# Side chains at the interface between a minibinder and a Dyadobacter immunity protein

The starting design was an 89-residue minibinder that sat against its target, the self-protective colicin-like immunity protein from Dyadobacter, mainly through its fourth strand and second helix.

Target sequence: MVSNLKAQTDNLFQELITLLTAESKFDSYNSQFLQYVQEKHHFIQQNTDEAEVLEAIRGINRYSDEFSFTDINTKKIKVTIDNLYNLANRS

Starting binder sequence: GIRRVDAREGEREYTAYVLMYGDEEAKIPGKVVVVADILAEDKETGRRWLVRIPFPIEREYFEEWSEDEIIRYAVSRALKVIRRAEARQ

Computed backbone of the complex, before any changes:
């Protein structure tokens, strides 16, 4: 159960990191959010507790509200974060 | 010159007046520092906010975007600041 959630979220984390890497090149202010997401991705890969995964994803969702993204990527970023949240909340 | 942009953040609508310029005193290798001074007026209440948004952009990426795209982005960042300040009231 936990390993399945970890695998499903890993693809979404990789997509989010790719999008945020591009956004950080446009506005380096976004590197703060990129670093936060990378740290949470690493944390989740080392842990198997569903509550820890949900807490990390809730943190990503909350922190994302402090950032703006270019028109090219903003919808994909928001959808990716929403998909992460929905996967984590299935329990 | 000063650019006028209508924008929305959440349920609130604003008229924003934007002045953008380069920060020639900022010397960050490989980057261009752009500063946007934004006067935003809440359309419902008439309240006004002045927000300064500096953002260092990778030099090669700065040349790929139109001024209009950069202005819309800067306004979006400014409205996040304003929304947080309004929530505390």
């Amino acid at each position: 159960m936990v390993s399945n959630l970890k695998a499903q979220t890993d693809n979404l984390f990789q997509e989010l990191i790719t999008l945020l890497t591009a956004e950080s090149k446009f506005d380096s202010y976004n590197s703060q959010f990129l670093q936060y997401v990378q740290e949470k991705h690493h944390f989740i890969q080392q842990n198997t507790d569903e509550a820890e995964v949900l807490e990390a994803i809730r943190g990503i969702n909350r922190y994302s509200d402090e950032f703006s993204f270019t028109d090219i990527n903003t919808k994909k970023i928001k959808v990716t974060i929403d998909n992460l949240y929905n996967l984590a909340n299935r329990s | 010159g000063i650019r006028r942009v209508d924008a929305r953040e959440g349920e609130r609508e604003y008229t924003a007046y934007v002045l953008m310029y380069g920060d020639e005193e900022a010397k960050i290798p490989g980057k261009v520092v752009v500063v946007a001074d934004i006067l935003a007026e809440d359309k419902e209440t008439g309240r006004r906010w002045l927000v300064r948004i500096p953002f260092p952009i990778e030099r090669e990426y700065f040349e790929e975007w139109s001024e209009d795209e950069i202005i819309r982005y800067a306004v979006s960042r400014a409205l996040k600041v304003i929304r947080r300040a309004e929530a505390r009231q």

Binder strand 4 ran alongside target K25, F26 and D27, with binder Y61 in helix 1 and W65 in the following loop adding aromatic contacts. From binder helix 2, Y73, S76 and R77 engaged the target around D27 and S68, while R72 and R84 formed salt bridges with target D71 and E66, respectively.

Nothing here was measured: every structure and every effect on binding is a prediction. All substitutions were in the binder, and each mutant was compared with the template, meaning the best design up to that point.

## The aromatic contacts around target F26

The Y73H mutant was predicted to grip the target more loosely. Binder Y73 had rested against target F26, D27, S68 and F69 while hydrogen bonding to D27, N30 and the S68 backbone. The shorter histidine may have struggled to span that site in this template, but the mutant could not be placed reliably enough to tell.

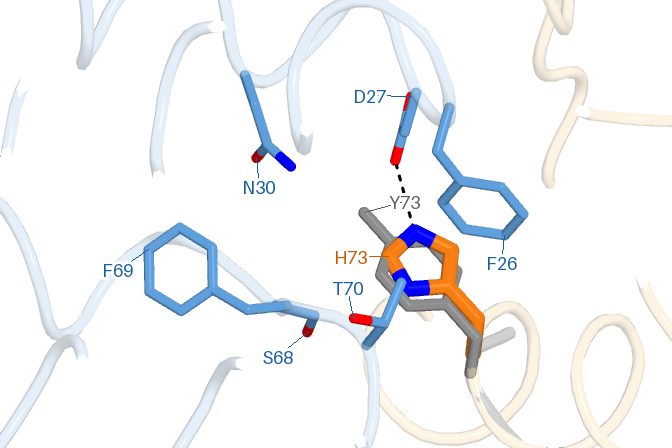
Y73H near target F26, D27, N30 and S68, with the old side chain in gray, the new one in orange and target residues in blue. In every panel, a dashed line is a polar contact in that particular model; the text counts only contacts that most of the models share.

With I57N and I70T together, the binder's predicted hold was far weaker. Binder I57 on strand 4 had leaned on target F26, whereas I70 in helix 2 had no consistent target contact. No dependable binding mode emerged. Both substitutions replaced a hydrophobic side chain with a polar one, which could have spoiled the surroundings of target F26 or the binder's own packing, and neither can be blamed alone.

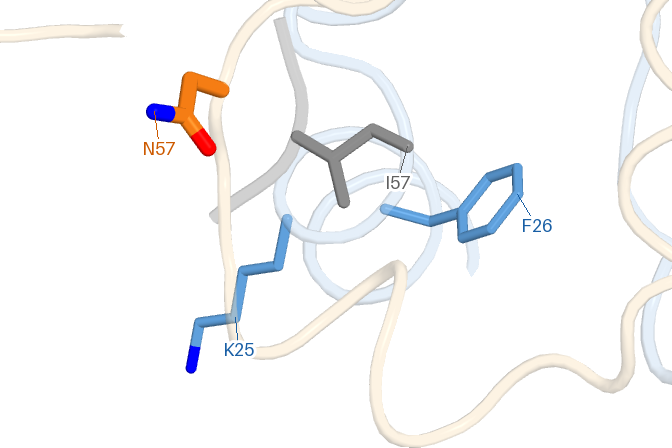
I57N near target K25 and F26, with the mutant overlaid on the template's pose.

P56T came out as roughly neutral for predicted binding. The strand 4 proline had only grazed target F26, D27 and S28, and threonine did much the same while also brushing target K25. Binder Y73 lost its hydrogen bond to the target S68 backbone at no evident cost. The starting design remained the template.

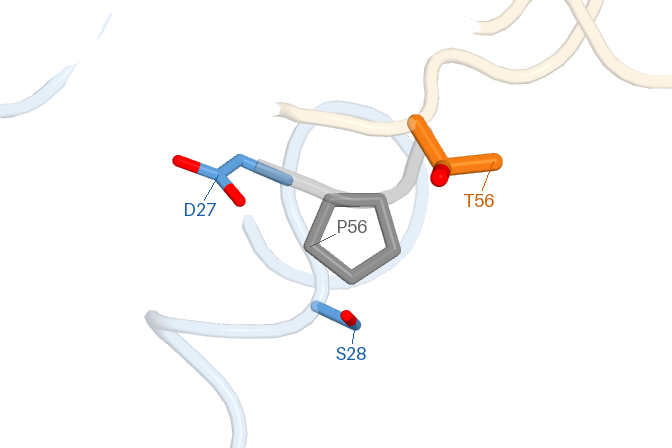
P56T beside target D27 and S28.

The pair F55M and W65A tightened the modelled grip. On binder strand 4, methionine lay against target D27 as phenylalanine had. The loop tryptophan had covered target F26, T70 and I72, whereas alanine scarcely reached F26. Losing contacts does not explain a gain, although a flexible methionine or a less bulky loop might have let the binder settle better. Their effects were not separated, and both went into the new template.

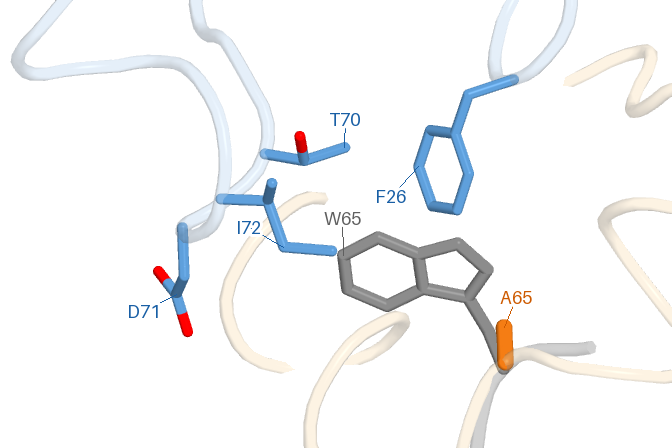
W65A near target F26, T70, D71 and I72.

## Strand 4 along target K25 to D27

In the I57W mutant, the computed hold was weaker. Tryptophan still met target F26, as isoleucine had, but binder M55 lost its contact with target D27. The large ring may have nudged the strand out of place, which would mean that size mattered here as well as hydrophobicity.

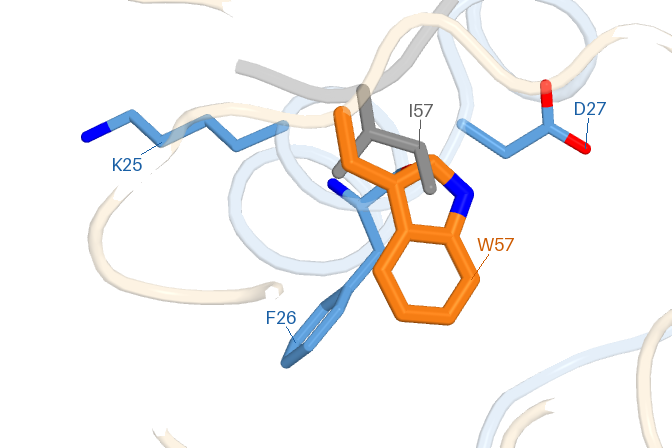
I57W beside target K25, F26 and D27.

M55R was predicted to be strongly destabilizing for binding. Methionine had rested against target D27, so arginine might seem a natural salt-bridge partner, yet the mutant had no trustworthy placement. Target D27 was already paired with binder R77, and another positive charge may have crowded that arrangement.

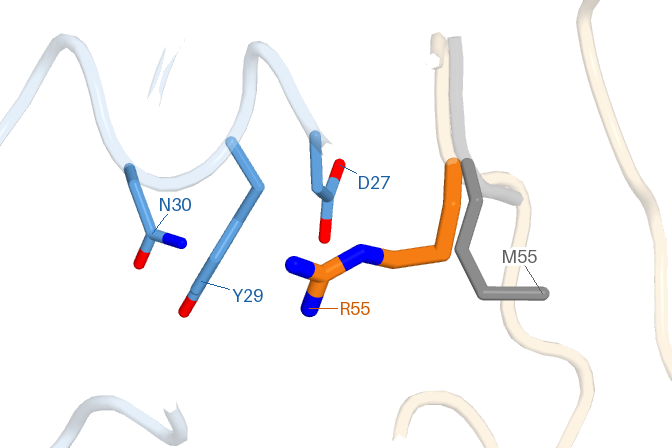
M55R near target D27, Y29 and N30, with the mutant overlaid on the template's pose.

E58L loosened the predicted grip. Binder E58 had both touched target K25 and shared a backbone hydrogen bond with it. Leucine kept the packing but lost the bond. A side chain can influence a backbone contact indirectly, and glutamate's charge may also have suited the neighbouring lysine better.

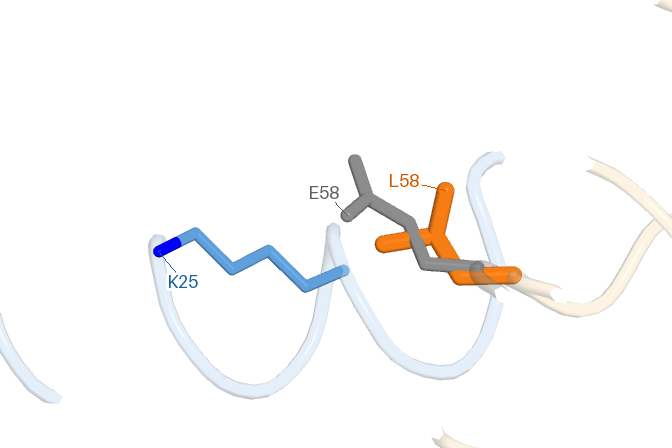
E58L next to target K25.

## Helix 2 and strand 4 at the acidic surface

With K80E, the modelled hold was far weaker. Binder K80 in helix 2 had donated a hydrogen bond to the backbone of target D65. The glutamate side chain cannot normally do that, and it would bring negative charge toward target D65 and E66. Repulsion is a plausible cause, though there was no reliable complex to inspect.

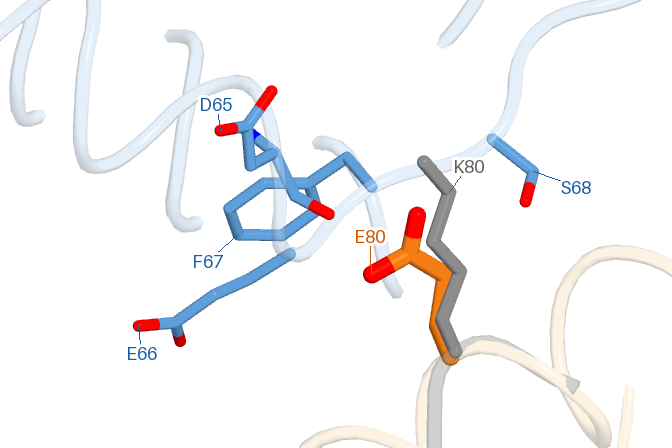
K80E near target D65, E66, F67 and S68, with the mutant overlaid on the template's pose.

Y73H, now made on the template carrying M55 and A65, was about neutral for predicted binding. Histidine kept tyrosine's packing against target F26, D27, S68 and F69 and its hydrogen bond to D27, but not the one to N30. Binder P56 gained contact with target S28 and binder K80 with target S68, while binder M55 came away from target D27. The same substitution had hurt the starting design, so its effect depended on the surrounding sequence. The template kept tyrosine.

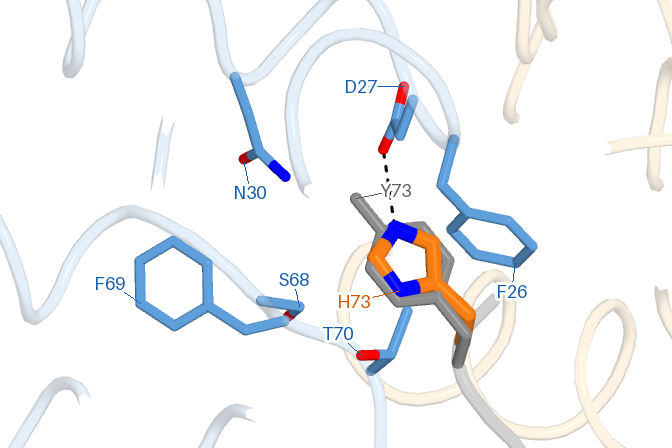
Y73H among target F26, D27, N30, S68 and F69.

P56I tightened the computed grip. Isoleucine kept the backbone hydrogen bond to target S28 that proline made in this template. The new contacts appeared on helix 2, where binder K80 and R83 both formed salt bridges with target D65. Isoleucine suits a strand better than proline and may have allowed a small repositioning, although threonine, also a good strand residue, had brought no gain in the starting design. I56 was carried forward.

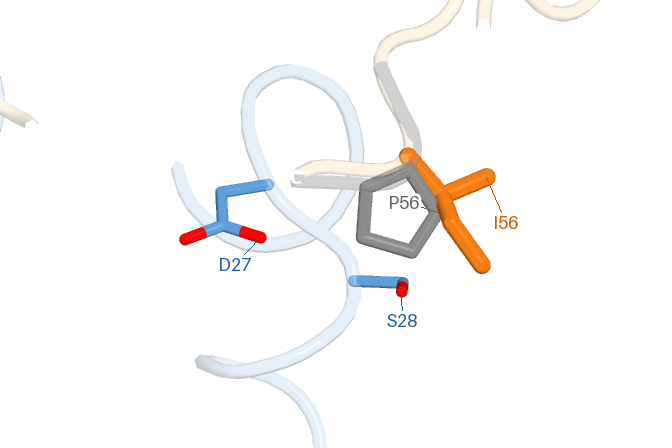
P56I beside target D27 and S28.

## Helix 2 over the target's S68 loop

In the R77Y mutant, the predicted hold was much weaker. Binder R77 had linked separate parts of the target, forming a salt bridge with D27, lying against Y29 and making a backbone hydrogen bond to S68. Tyrosine left the binding mode uncertain. It offers a packing surface but no positive charge, so the loss of the salt bridge probably contributed.

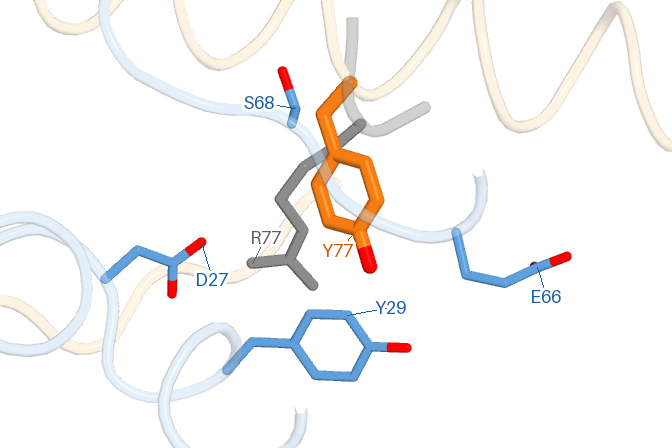
R77Y near target D27, Y29, E66 and S68.

For E69F, the computed verdict on binding was roughly neutral. Binder E69 had only skimmed target D71, whereas phenylalanine settled against target F26, T70 and I72. Binder Y73 also gained contact with target T70 and a hydrogen bond to the S68 backbone. The new ring covered the patch that binder W65 had once occupied, suggesting that an aromatic group there added little overall. It was not kept.

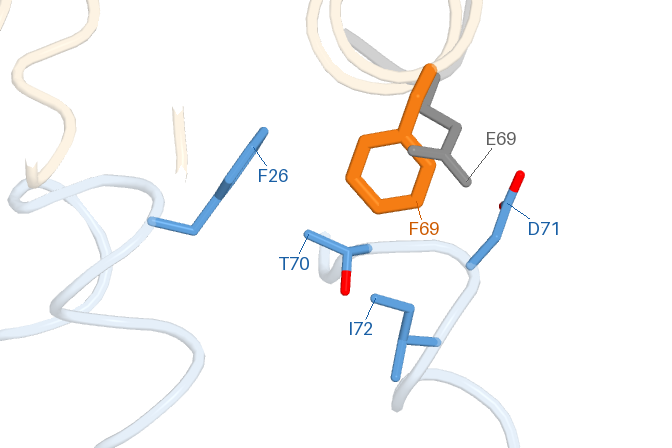
E69F near target F26, T70, D71 and I72.

Y73F loosened the predicted grip sharply. Phenylalanine lacks only the hydroxyl of the tyrosine that had hydrogen bonded to target D27 and N30, yet the mutant could not be positioned with confidence. Histidine had retained the bond to target D27 in the template that tolerated it. Together, these results suggest that the site needed a hydrogen-bonding group in addition to ring packing.

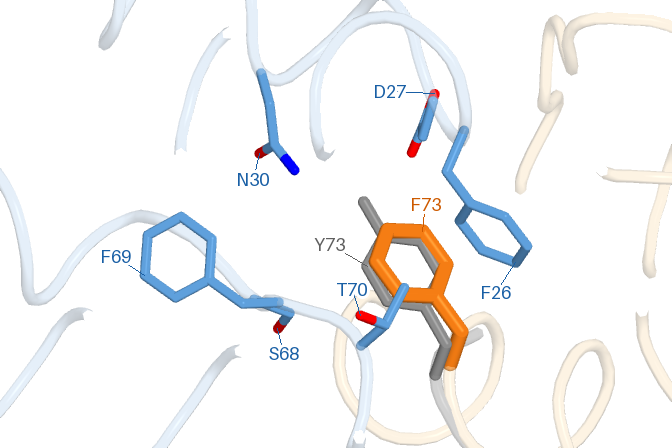
Y73F among target F26, D27, N30, S68 and F69.

With R77V, the modelled hold was far weaker. Valine made only glancing contact with target S68, giving up arginine's hydrogen bond there, its salt bridge to D27 and its packing against Y29. Binder M55 also left target D27, and target D65 lost its salt bridge with binder K80 and its backbone hydrogen bond with binder R83. Since both a large and a small uncharged replacement fared badly, arginine's combination of charge and reach seems important.

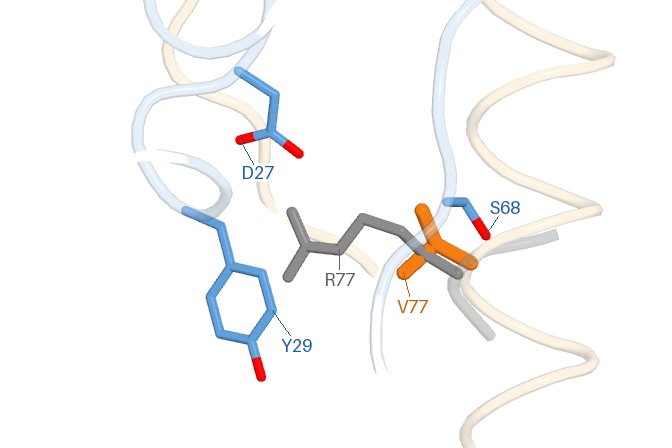
R77V near target D27, Y29 and S68.

## Helix 1 and the flanks of the interface

Y61V was predicted to stabilize binding. The helix 1 tyrosine had touched target A22, K25 and F26. Valine gave up A22 but kept the others, and binder E69 now met target F26 as well. The smaller side chain may have let the binder close more snugly around that ring. This mutant became the template.

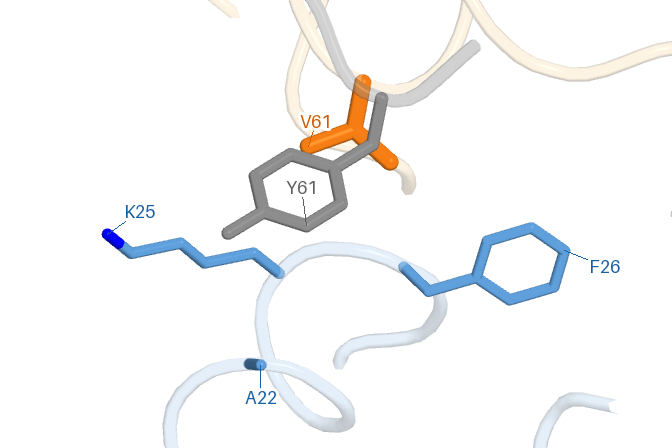
Y61V beside target A22, K25 and F26.

Combining I56K with K80A loosened the expected grip. Lysine at binder position 56 preserved the backbone bond to target S28. Binder K80 had lain against target D65 and F67, holding D65 by a salt bridge and a hydrogen bond to its backbone, whereas alanine merely brushed target S68.

Elsewhere, binder Y73 gained contact with target T70, but binder E69 left target F26, binder R77 lost its bond to target S68, and binder R83 lost its salt bridge to target D65. The contacts point toward K80A, in line with the K80E result, but a contribution from I56K cannot be excluded.

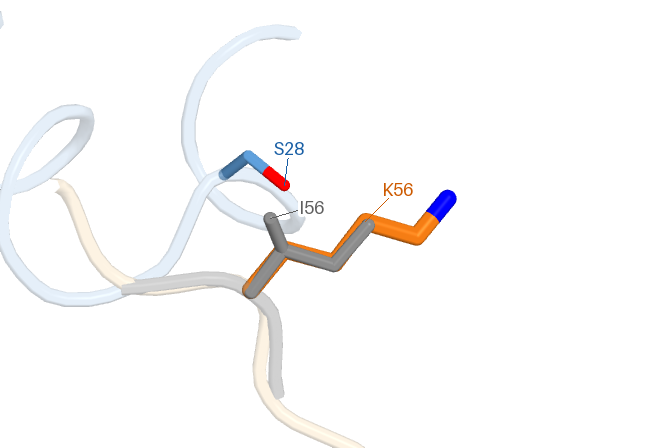
I56K next to target S28.

In the P54K mutant, the predicted hold was essentially unchanged. Proline and lysine alike hardly reached target D27 from this part of strand 4, so the added charge found no steady partner. The template kept proline.

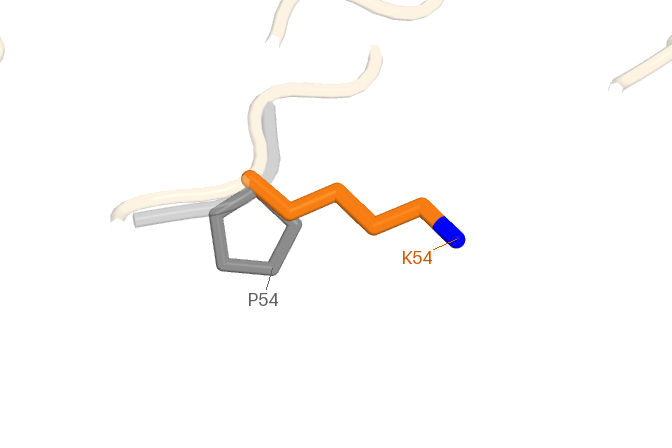
P54K, with no target residue close enough to be drawn.

## Around target D27 and S28

M55V with Y73R was computed to destabilize binding. Valine maintained methionine's contact with target D27. Arginine kept tyrosine's packing against target F26 and F69 but abandoned D27 and N30, instead hydrogen bonding to target S68 and the F69 backbone and pairing with D71.

The neighbours rearranged too. Binder I56 gained a backbone hydrogen bond to target S28, and binder E69 reached target T70 and the D71 backbone. However, binder S76 and R77 lost their backbone bonds to target S68, and binder K80 lost its salt bridge to target D65. The new polar contacts apparently did not repay the old ones, though neither substitution was tested alone.

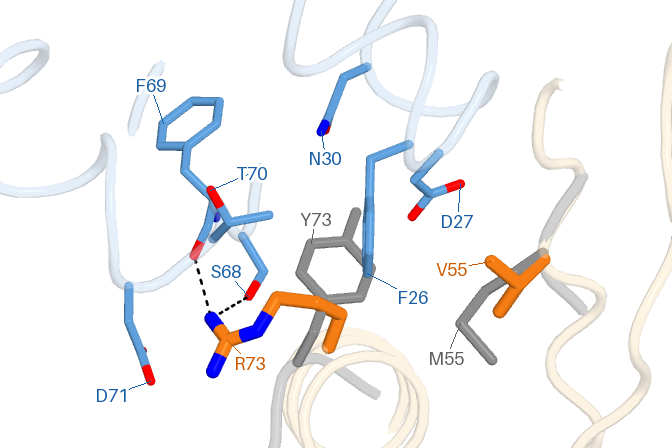
Y73R and M55V with target F26, D27, N30, S68, F69 and D71.

With I56V and E63A, the predicted grip neither tightened nor loosened appreciably. Valine kept isoleucine's backbone bond to target S28 and added some packing there. Binder position 63 in helix 1 had no lasting target contact as either glutamate or alanine. Both substitutions appeared tolerable together, but neither was adopted.

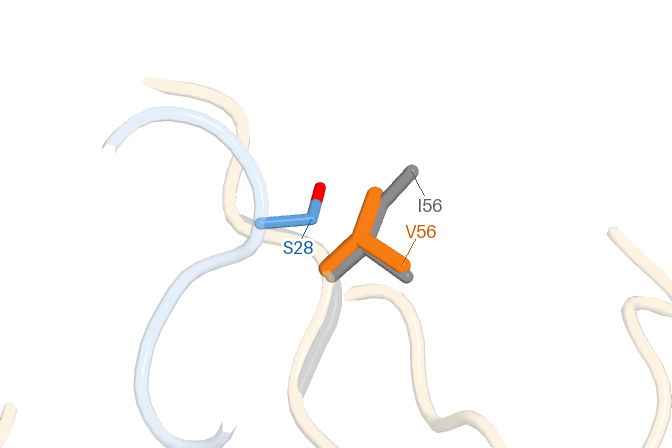
I56V next to target S28.

## The interface as a whole

The best design in the series carried F55M, P56I, Y61V and W65A. It was predicted to bind far better than the starting design, and its interface was modelled with confidence.

Final binder sequence: GIRRVDAREGEREYTAYVLMYGDEEAKIPGKVVVVADILAEDKETGRRWLVRIPMIIEREVFEEASEDEIIRYAVSRALKVIRRAEARQ

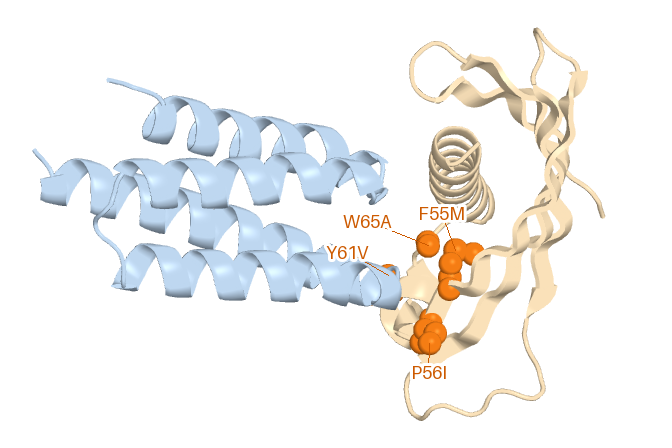
The whole final complex, with the target in pale blue, the binder in pale orange and side chains that differ from the start as orange spheres.

The predictions favored a polar centre on binder helix 2. Binder Y73 supplied ring packing and hydrogen bonds to target D27 and N30, and binder R77 supplied a long, positive side chain for target D27 and Y29. Binder K80 and R83 matched the negative charge of target D65. Binder S76 bonded to target S68 and binder R72 paired with target D71, although binder positions 72, 76 and 83 were never varied.

Along binder strand 4, the predictions favored an uncharged side chain such as methionine at 55, isoleucine or probably valine at 56, isoleucine at 57 and glutamate at 58, with backbone bonds to target S28 and K25 intact. Target F26 was best surrounded by modest hydrophobic groups, namely binder I57, V61 and I70, with alanine at binder position 65 supported only in combination with M55.

The changes to avoid, by the same predictions, were phenylalanine at binder position 73, an uncharged residue at 77, an acid at 80, arginine at 55, leucine at 58 and a bulky ring at 57. Making binder positions 57 and 70 polar together was also costly, and histidine at 73 was tolerated in only one of the templates tried. Extra aromatic coverage of target F26, T70 and I72 brought no predicted benefit, so the priority for this target was to preserve the hydrogen bonds and charge pairs around its D27, S68 and D65.